# Designing a minibinder for a bacterial HIT domain-containing protein

The target was a HIT domain-containing protein from bacteria.

Target sequence: MFELDERLANDTVVIGNFPLSVVLMSRDSRYPWCILVPRMANITESYQLTAEQQQQLCLESAMVAKTLMSEFNGDSMNVAALGNVVSQLHVHHVVRFTSDDTWPGPIWGVGEAVPYSDDVLMAMKSRIAAKLATQQDFIAD

Starting binder sequence: GLVMRVDVKEEDDDPDAKTEVDVWRFQEGDRVSFLLVAYRNGVPKQPALTVEAETITEADVRRLHREHFLQ

Predicted structure:
């Protein structure tokens, strides 16, 4: 039975679903930042998915990346799966700007998260969900 | 929901920066309010601004942005 890792759940809000993956938004307001988690039990690495599921994950990742870059007009899209602390397979999509806090380095392990306030969190979630809803097969939470 | 997105220019700002204000309308009974969320390059300025009004114009949003989100 698929269950979202507790640490991921605590650090994010759910914004919706693609056919394979749930789409999360990070609570760290420093970056527009979504995370894809395939709704599959006991998956820690992408190669454990079937070939068809790997292709679907790739398509969903591309849709998230394109959507975020278009909505926020970023300078670069950073995509990574980092399973050292949270082993459940989760794929980060982070919009980067040359002016952001950590440019040109990766964001992980650098600086302090700045949480959204509740009303701003809901606004950001709604903004991203509305744009993702223009993509094939996305259902907003 | 979202009723307006206003492109705002900050004085002496980077011309490549994307600066905007989203305006969300809420109504509870007869009370109408607007939540203004200002963004710079996808990063929201916090806290957001809530105002009670029956309507809001782009001019209002530009004035409120200048008053509450610029230092």

Every structure and binding effect described here came from computational prediction rather than measurement.

## 1. Positions 24 and 39

Our first candidate changed the binder's W to F at position 24 and Y to F at position 39, and it was predicted to bind far worse. W24, on the second strand, had rested against the target's A123 and S126, while Y39, on the third, lay against target M124. Both positions stayed aromatic, yet the binder could no longer be placed reliably. We kept the starting design as our template, the design on which further replacements were made.

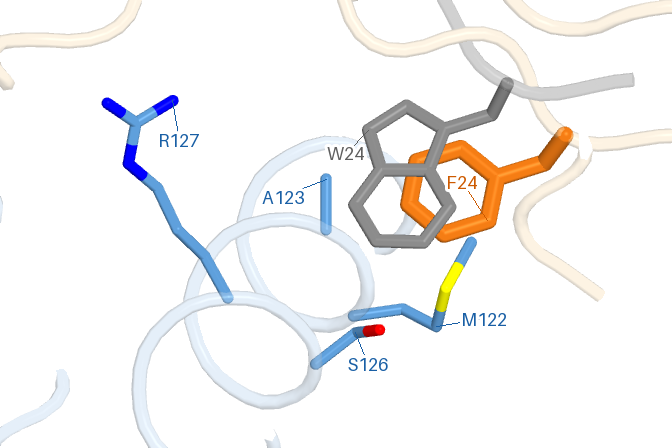
W to F at binder position 24 near target M122, A123, S126 and R127, with the old side chain gray, the new one orange and the target blue. Throughout, dashed lines are the polar contacts of just the one model drawn; a bond that most other predictions lack is treated as absent in the text.

## 2. Positions 20 and 34

As a result of E to D at position 20 and F to Y at position 34, predicted affinity rose. The shorter acid on the second strand kept its salt bridge to target R127, and binder Y39 now leaned on that arginine too. Position 34, on the third strand, made no lasting contact before or after. Perhaps aspartate held the arginine more favorably, but the replacements were not separated. Both entered the template.

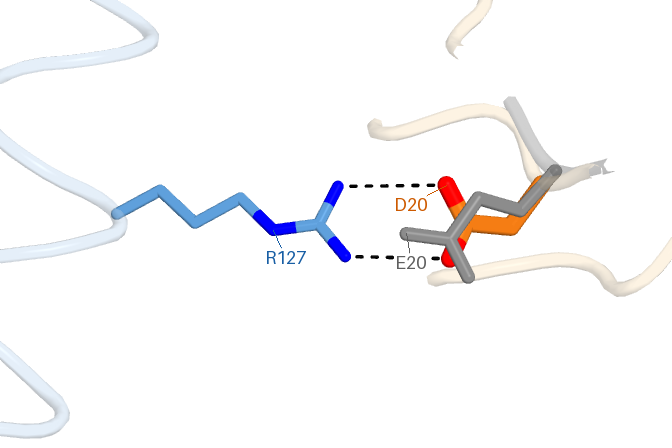
E to D at binder position 20, beside target R127.

## 3. Positions 24 and 39

Once W to Y at position 24 and Y to F at position 39 were introduced, the modelled interaction weakened sharply. Binder Y24 kept target A123 and S126, reached M122 and hydrogen-bonded to the backbone of A123. F39 still met target M124 and R127, and binder F26 and V37 gained contacts. However, binder Q46 lost its hydrogen bond to the target's P115 backbone.

The added contacts hardly explained such a drop. F39 was shared with the first candidate, which made it a suspect, though it was never tried alone.

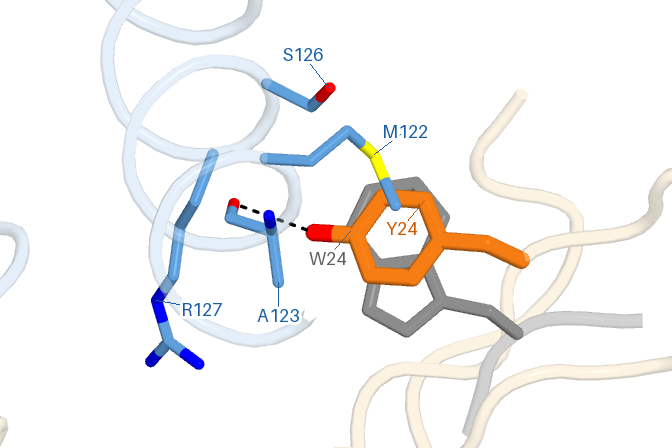
W to Y at binder position 24, with target M122, A123, S126 and R127.

## 4. Position 41

N to M at position 41 was predicted to fall far below the template. This binder loop asparagine had sat against target F97 and hydrogen-bonded to S99. With methionine, no dependable binding arrangement emerged. The longer, nonpolar side chain presumably could not stand in for the amide.

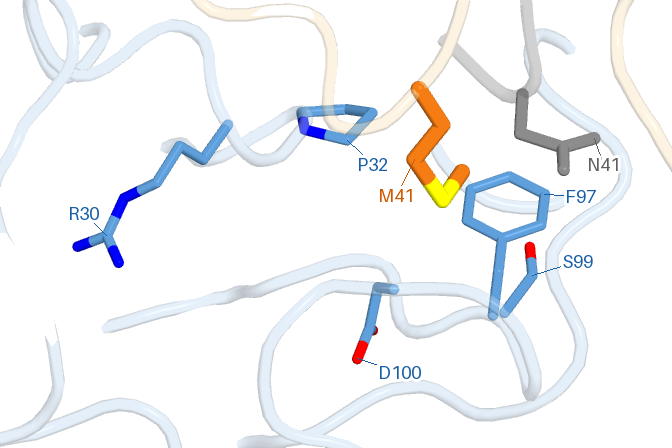
N to M at binder position 41, overlaid on the earlier design's pose, with target R30, P32, F97, S99 and D100.

## 5. Positions 22 and 41

D to Q at position 22, with N to Y at position 41, was a large predicted loss for binding. The first replacement removed a second-strand charge that had paired with target R127. The second put a bulky ring where the small amide had met target F97 and S99. Either could explain why the binder's placement became uncertain.

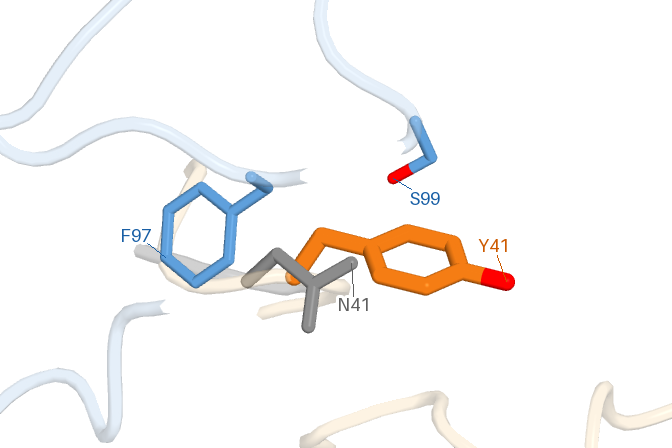
N to Y at binder position 41, beside target F97 and S99.

## 6. Position 46

Applied to the template, Q to I at position 46 was predicted to be highly detrimental. Look at what this binder loop glutamine had been doing. It hydrogen-bonded to target S29 and S117 and to the backbone of P115 and S117, while lying against Y116 and V120. Isoleucine has no polar group to continue those bonds, which may be why the complex could not be modelled convincingly.

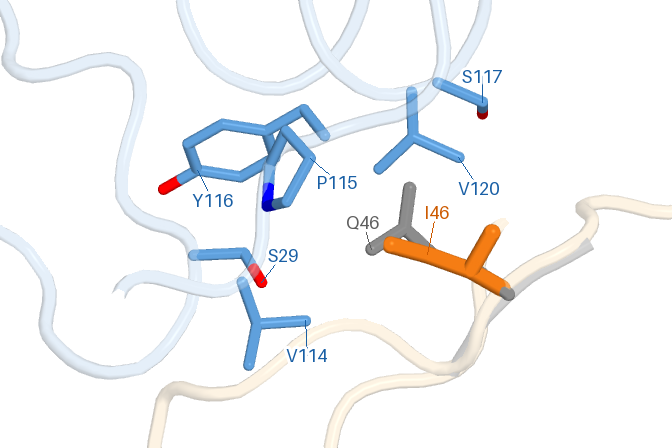
Q to I at binder position 46, with target S29, V114, P115, Y116, S117 and V120.

## 7. Position 42

The variant with G to V at position 42 was expected to bind much worse. This binder loop glycine had only grazed target P32, F72, F97 and M124, yet valine left the binder without a credible fit. Light contact need not mean spare room. A side chain may have crowded the site, or the loop may have needed a backbone shape that glycine adopts easily.

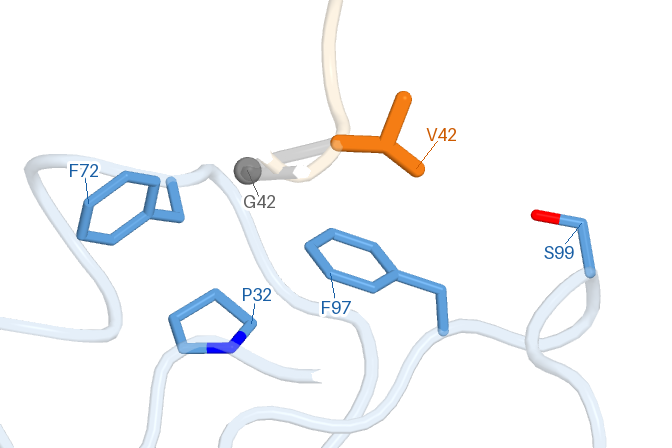
G to V at binder position 42, among target P32, F72, F97 and S99.

## 8. Positions 42 and 44

With G to F at position 42 and P to Y at position 44, much of the predicted affinity was lost. Binder P44 had nestled against target Y116 and V120, and its ring probably stiffened the loop. With large aromatics at both positions, the binding geometry was unresolved. That fitted crowding at position 42, but left the cost of losing proline unknown.

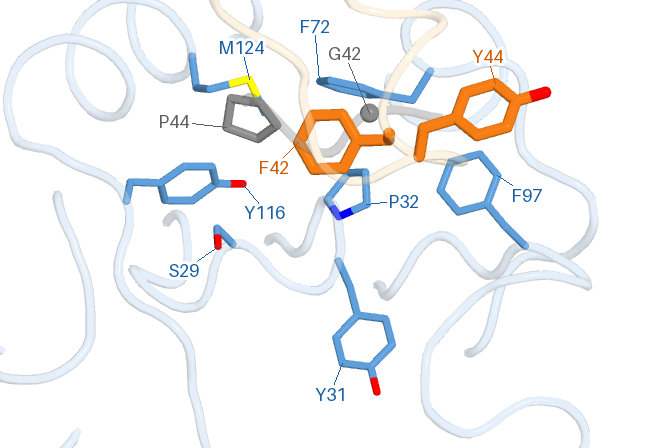
G to F at binder position 42 and P to Y at position 44, with target S29, P32, F72, F97, Y116 and M124.

## 9. Position 5

After R to Q at position 5, the computed interaction weakened greatly. On the binder's first strand, R5 had formed a salt bridge with target E71 and lain against R127. Glutamine only brushed those residues. You might have expected relief from removing a positive charge near another arginine, but the salt bridge and the longer side chain apparently mattered more.

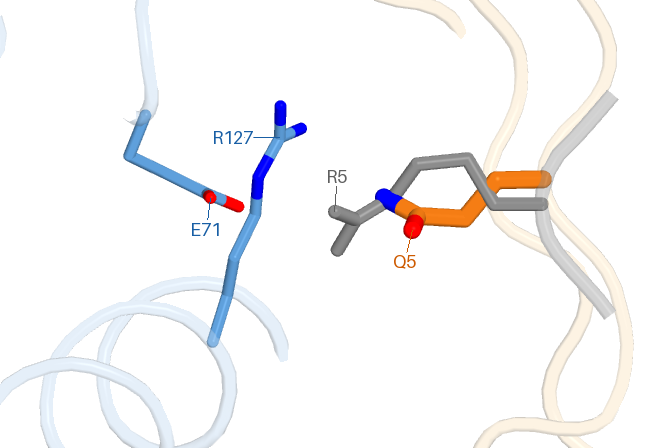
R to Q at binder position 5, near target E71 and R127.

## 10. Positions 18 and 46

The prediction for K to H at position 18 with Q to T at position 46 placed it well below the template. Binder K18, in a loop, had hydrogen-bonded to the target's E71 backbone and touched F72 and N73. Histidine has less reach, as does threonine compared with the well-connected Q46. No trustworthy complex emerged to show which mattered more.

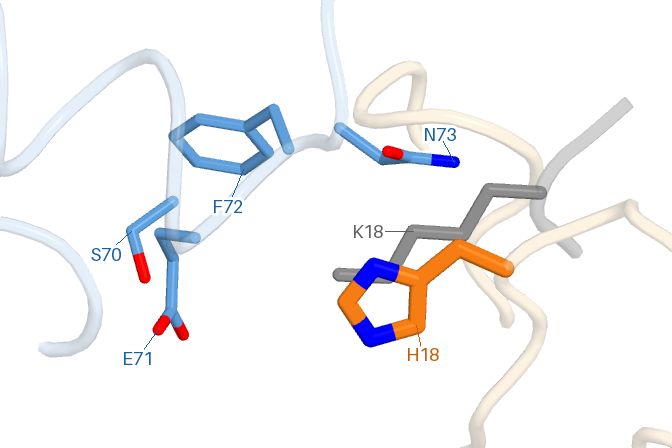
K to H at binder position 18, with target S70, E71, F72 and N73.

## 11. Positions 35 and 43

L to M at position 35, with V to I at position 43, was a loss for predicted binding, though a milder one. On the third strand, methionine met target D119 just as leucine had. In the loop, valine had skimmed target S29 and R30, and isoleucine settled against R30. Binder F26 also reached target M122, but binder R5 no longer lay against R127. That suggested a small, unfavorable shift, and we kept neither replacement.

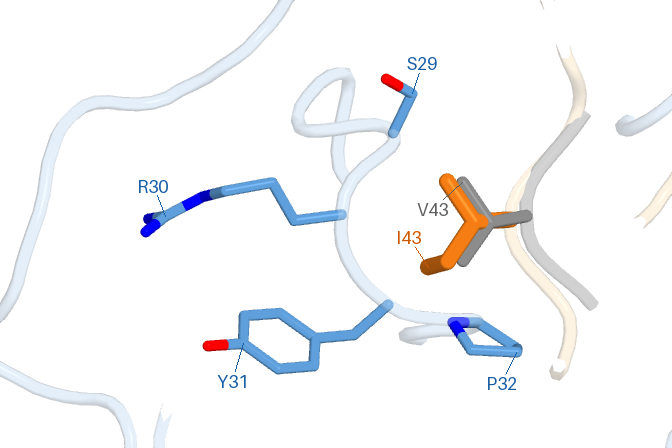
V to I at binder position 43, with target S29, R30, Y31 and P32.

## 12. Positions 18 and 39

In this binder, K to Q at position 18 and Y to H at position 39 were predicted to be very harmful. Glutamine gave up lysine's charge and reach near target E71, while histidine offered a smaller, more polar ring to target M124 and R127. The binder's position became unclear, and either replacement might have been responsible.

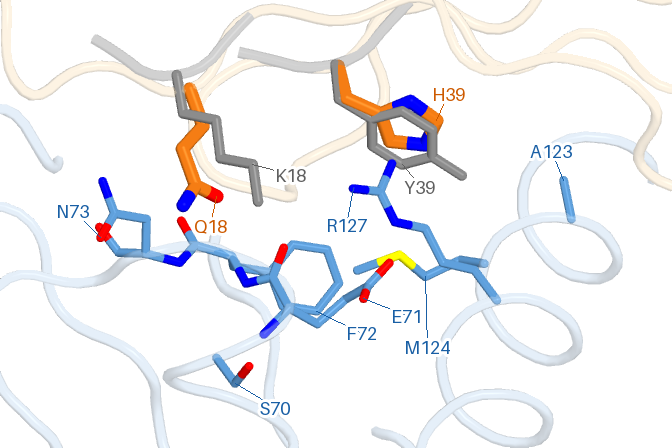
K to Q at binder position 18 and Y to H at position 39, overlaid on the earlier design's pose, with target E71, F72, N73, M124 and R127.

## 13. Positions 18 and 46

The variant carrying K to Y at position 18 and Q to F at position 46 bound far worse in the prediction. Rings replaced flexible side chains that had hydrogen-bonded to the target's backbone, at E71 and at P115 and S117 respectively. No reliable arrangement was found. As with isoleucine, position 46 had lost its amide, which may have been enough.

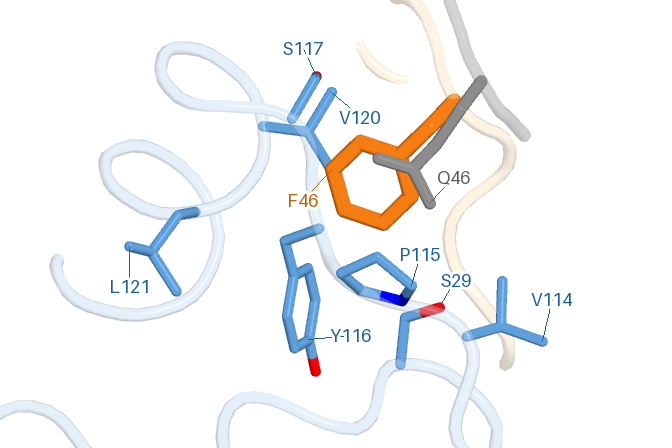
Q to F at binder position 46, overlaid on the earlier design's pose, with target S29, P115, Y116, S117 and V120.

## 14. Positions 20 and 28

Following D to F at position 20 and E to D at position 28, both on the second strand, expected affinity fell steeply. Binder E28 had no persistent target contact, whereas D20 had paired with target R127. The lost salt bridge was therefore the likelier reason that the binder could not be positioned with confidence, although it was not tested alone.

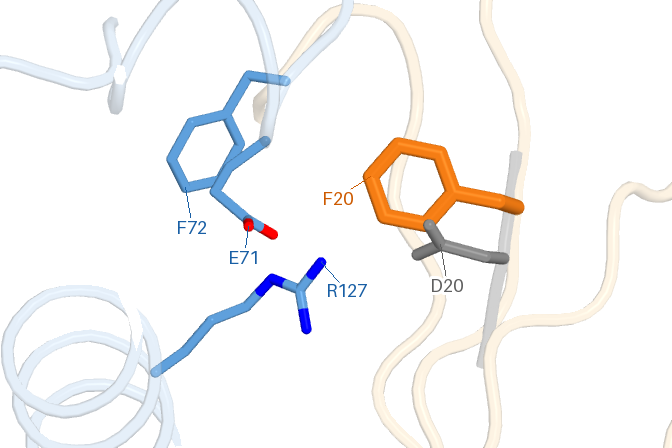
D to F at binder position 20, near target E71, F72 and R127.

## 15. Position 48

Once A to F at position 48 was introduced, the predicted interaction became much weaker. This binder loop alanine had lightly touched target D119 and V120. With phenylalanine the complex was poorly defined, probably because the ring lacked room against that helix.

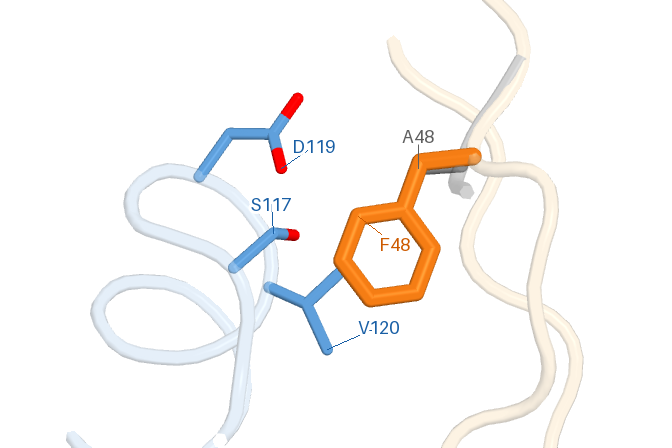
A to F at binder position 48, overlaid on the earlier design's pose, with target S117, D119 and V120.

## 16. Position 26

F to K at position 26 came out above the template in predicted binding. The second-strand phenylalanine had made no consistent target contact, and lysine came just within reach of target D119. A positive charge near that acid plausibly helped, although no salt bridge was established. K26 joined D20 and Y34 in the template.

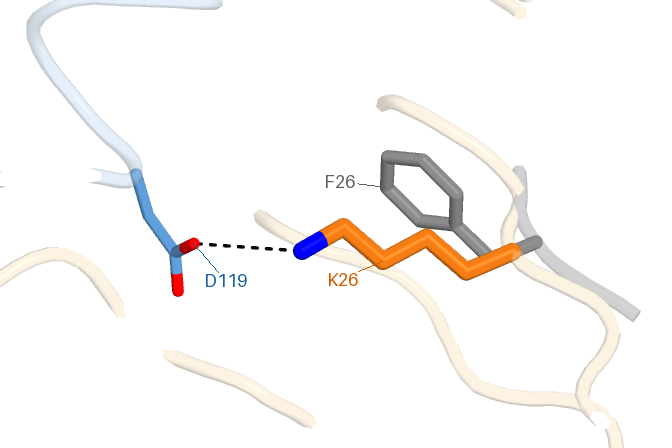
F to K at binder position 26, near target D119.

## 17. Position 46

Q to N at position 46 was a major loss for modelled binding. In this template, glutamine hydrogen-bonded to target S29 and the backbone of P115 and S117, and rested on Y116 and V120. Asparagine was left hydrogen-bonding only to S117. Notice that it carries the same amide, just one carbon closer to the backbone. The site seemed to need reach as well as polarity.

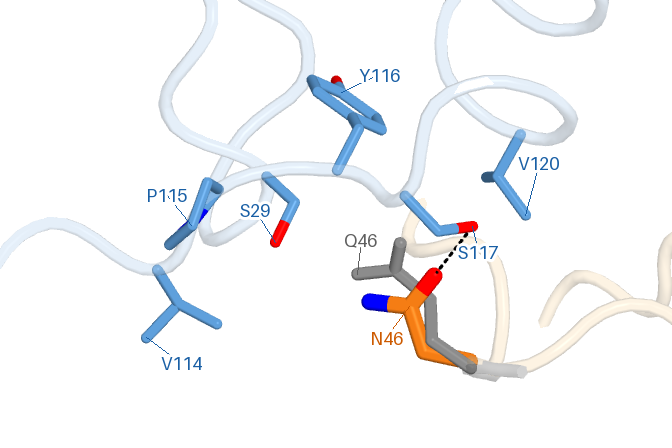
Q to N at binder position 46, with target S29, V114, P115, Y116, S117 and V120.

## 18. Positions 18 and 46

Applied to the template that now carried K26, K to H at position 18 and Q to T at position 46 were again predicted to be strongly detrimental. This time the contacts could be read. Binder H18 stayed against target F72 and N73 but lost E71, including the backbone hydrogen bond. T46 kept no stable target contact at all, consistent with a need for glutamine's length.

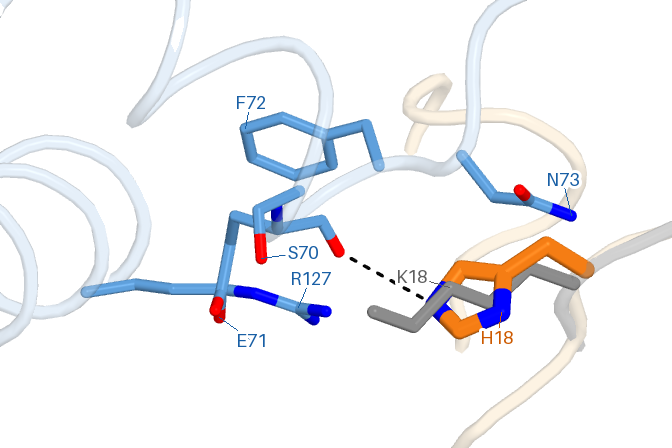
K to H at binder position 18, with target S70, E71, F72, N73 and R127.

## 19. Positions 9 and 24

The variant with K to S at position 9 and W to I at position 24 was predicted to bind better. Position 9, in a binder loop, stayed clear of the target. Isoleucine kept tryptophan's contact with target A123 but gave up S126. These contacts did not explain the gain, and neither replacement could take sole credit, but an aromatic ring at position 24 appeared dispensable. Both were kept.

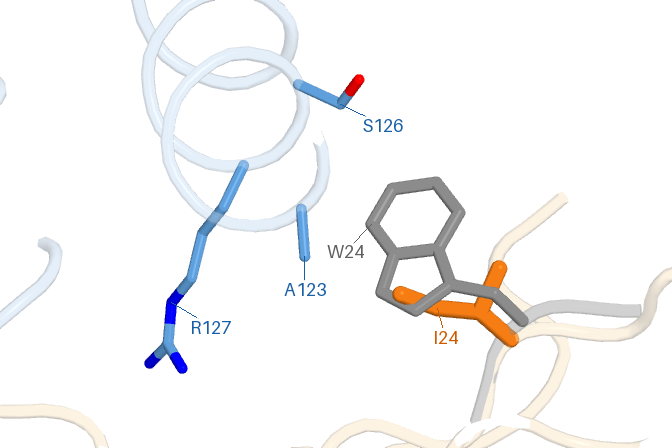
W to I at binder position 24, with target A123, S126 and R127.

## What the predictions favored

That candidate was the best overall, with a confidently modelled interface and far better predicted binding than the start. It carried K to S at position 9, E to D at 20, W to I at 24, F to K at 26 and F to Y at 34.

Final binder sequence: GLVMRVDVSEEDDDPDAKTDVDVIRKQEGDRVSYLLVAYRNGVPKQPALTVEAETITEADVRRLHREHFLQ

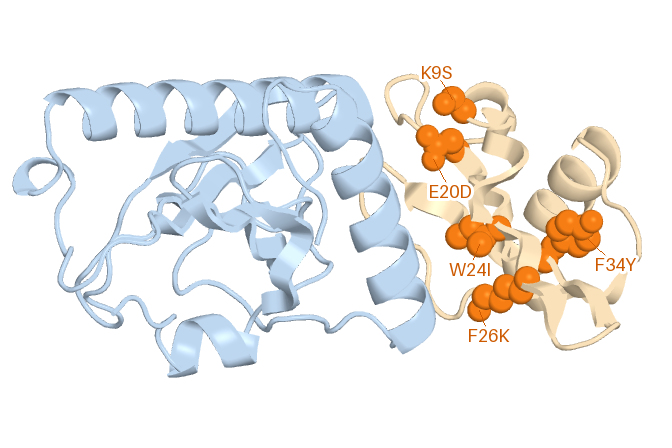
The final complex, with the target pale blue, the binder pale orange and side chains that differ from the start as orange spheres.

So what did this target want? On the binder's strands, the predictions favored complementary charges: R5 for target E71, D20 and D22 for target R127, and K26 near target D119. Binder I24, L35 and Y39 supplied nonpolar surface against the helix bearing D119, A123 and M124. Binder K18 ended up touching only target N73, and its replacements always came with others, so its own importance remained uncertain.

In the binder's loop after the third strand, the predictions favored a close fit: N41's amide for target S99, glycine at 42, P44 against target Y116 and V120, and a small residue at 48. Position 46 called for glutamine, long enough to hydrogen-bond to the target's P115 and S117 backbone. The changes to avoid were removing salt-bridging charges, making those loop amides nonpolar, shortening Q46, and adding bulk at position 42 or 48.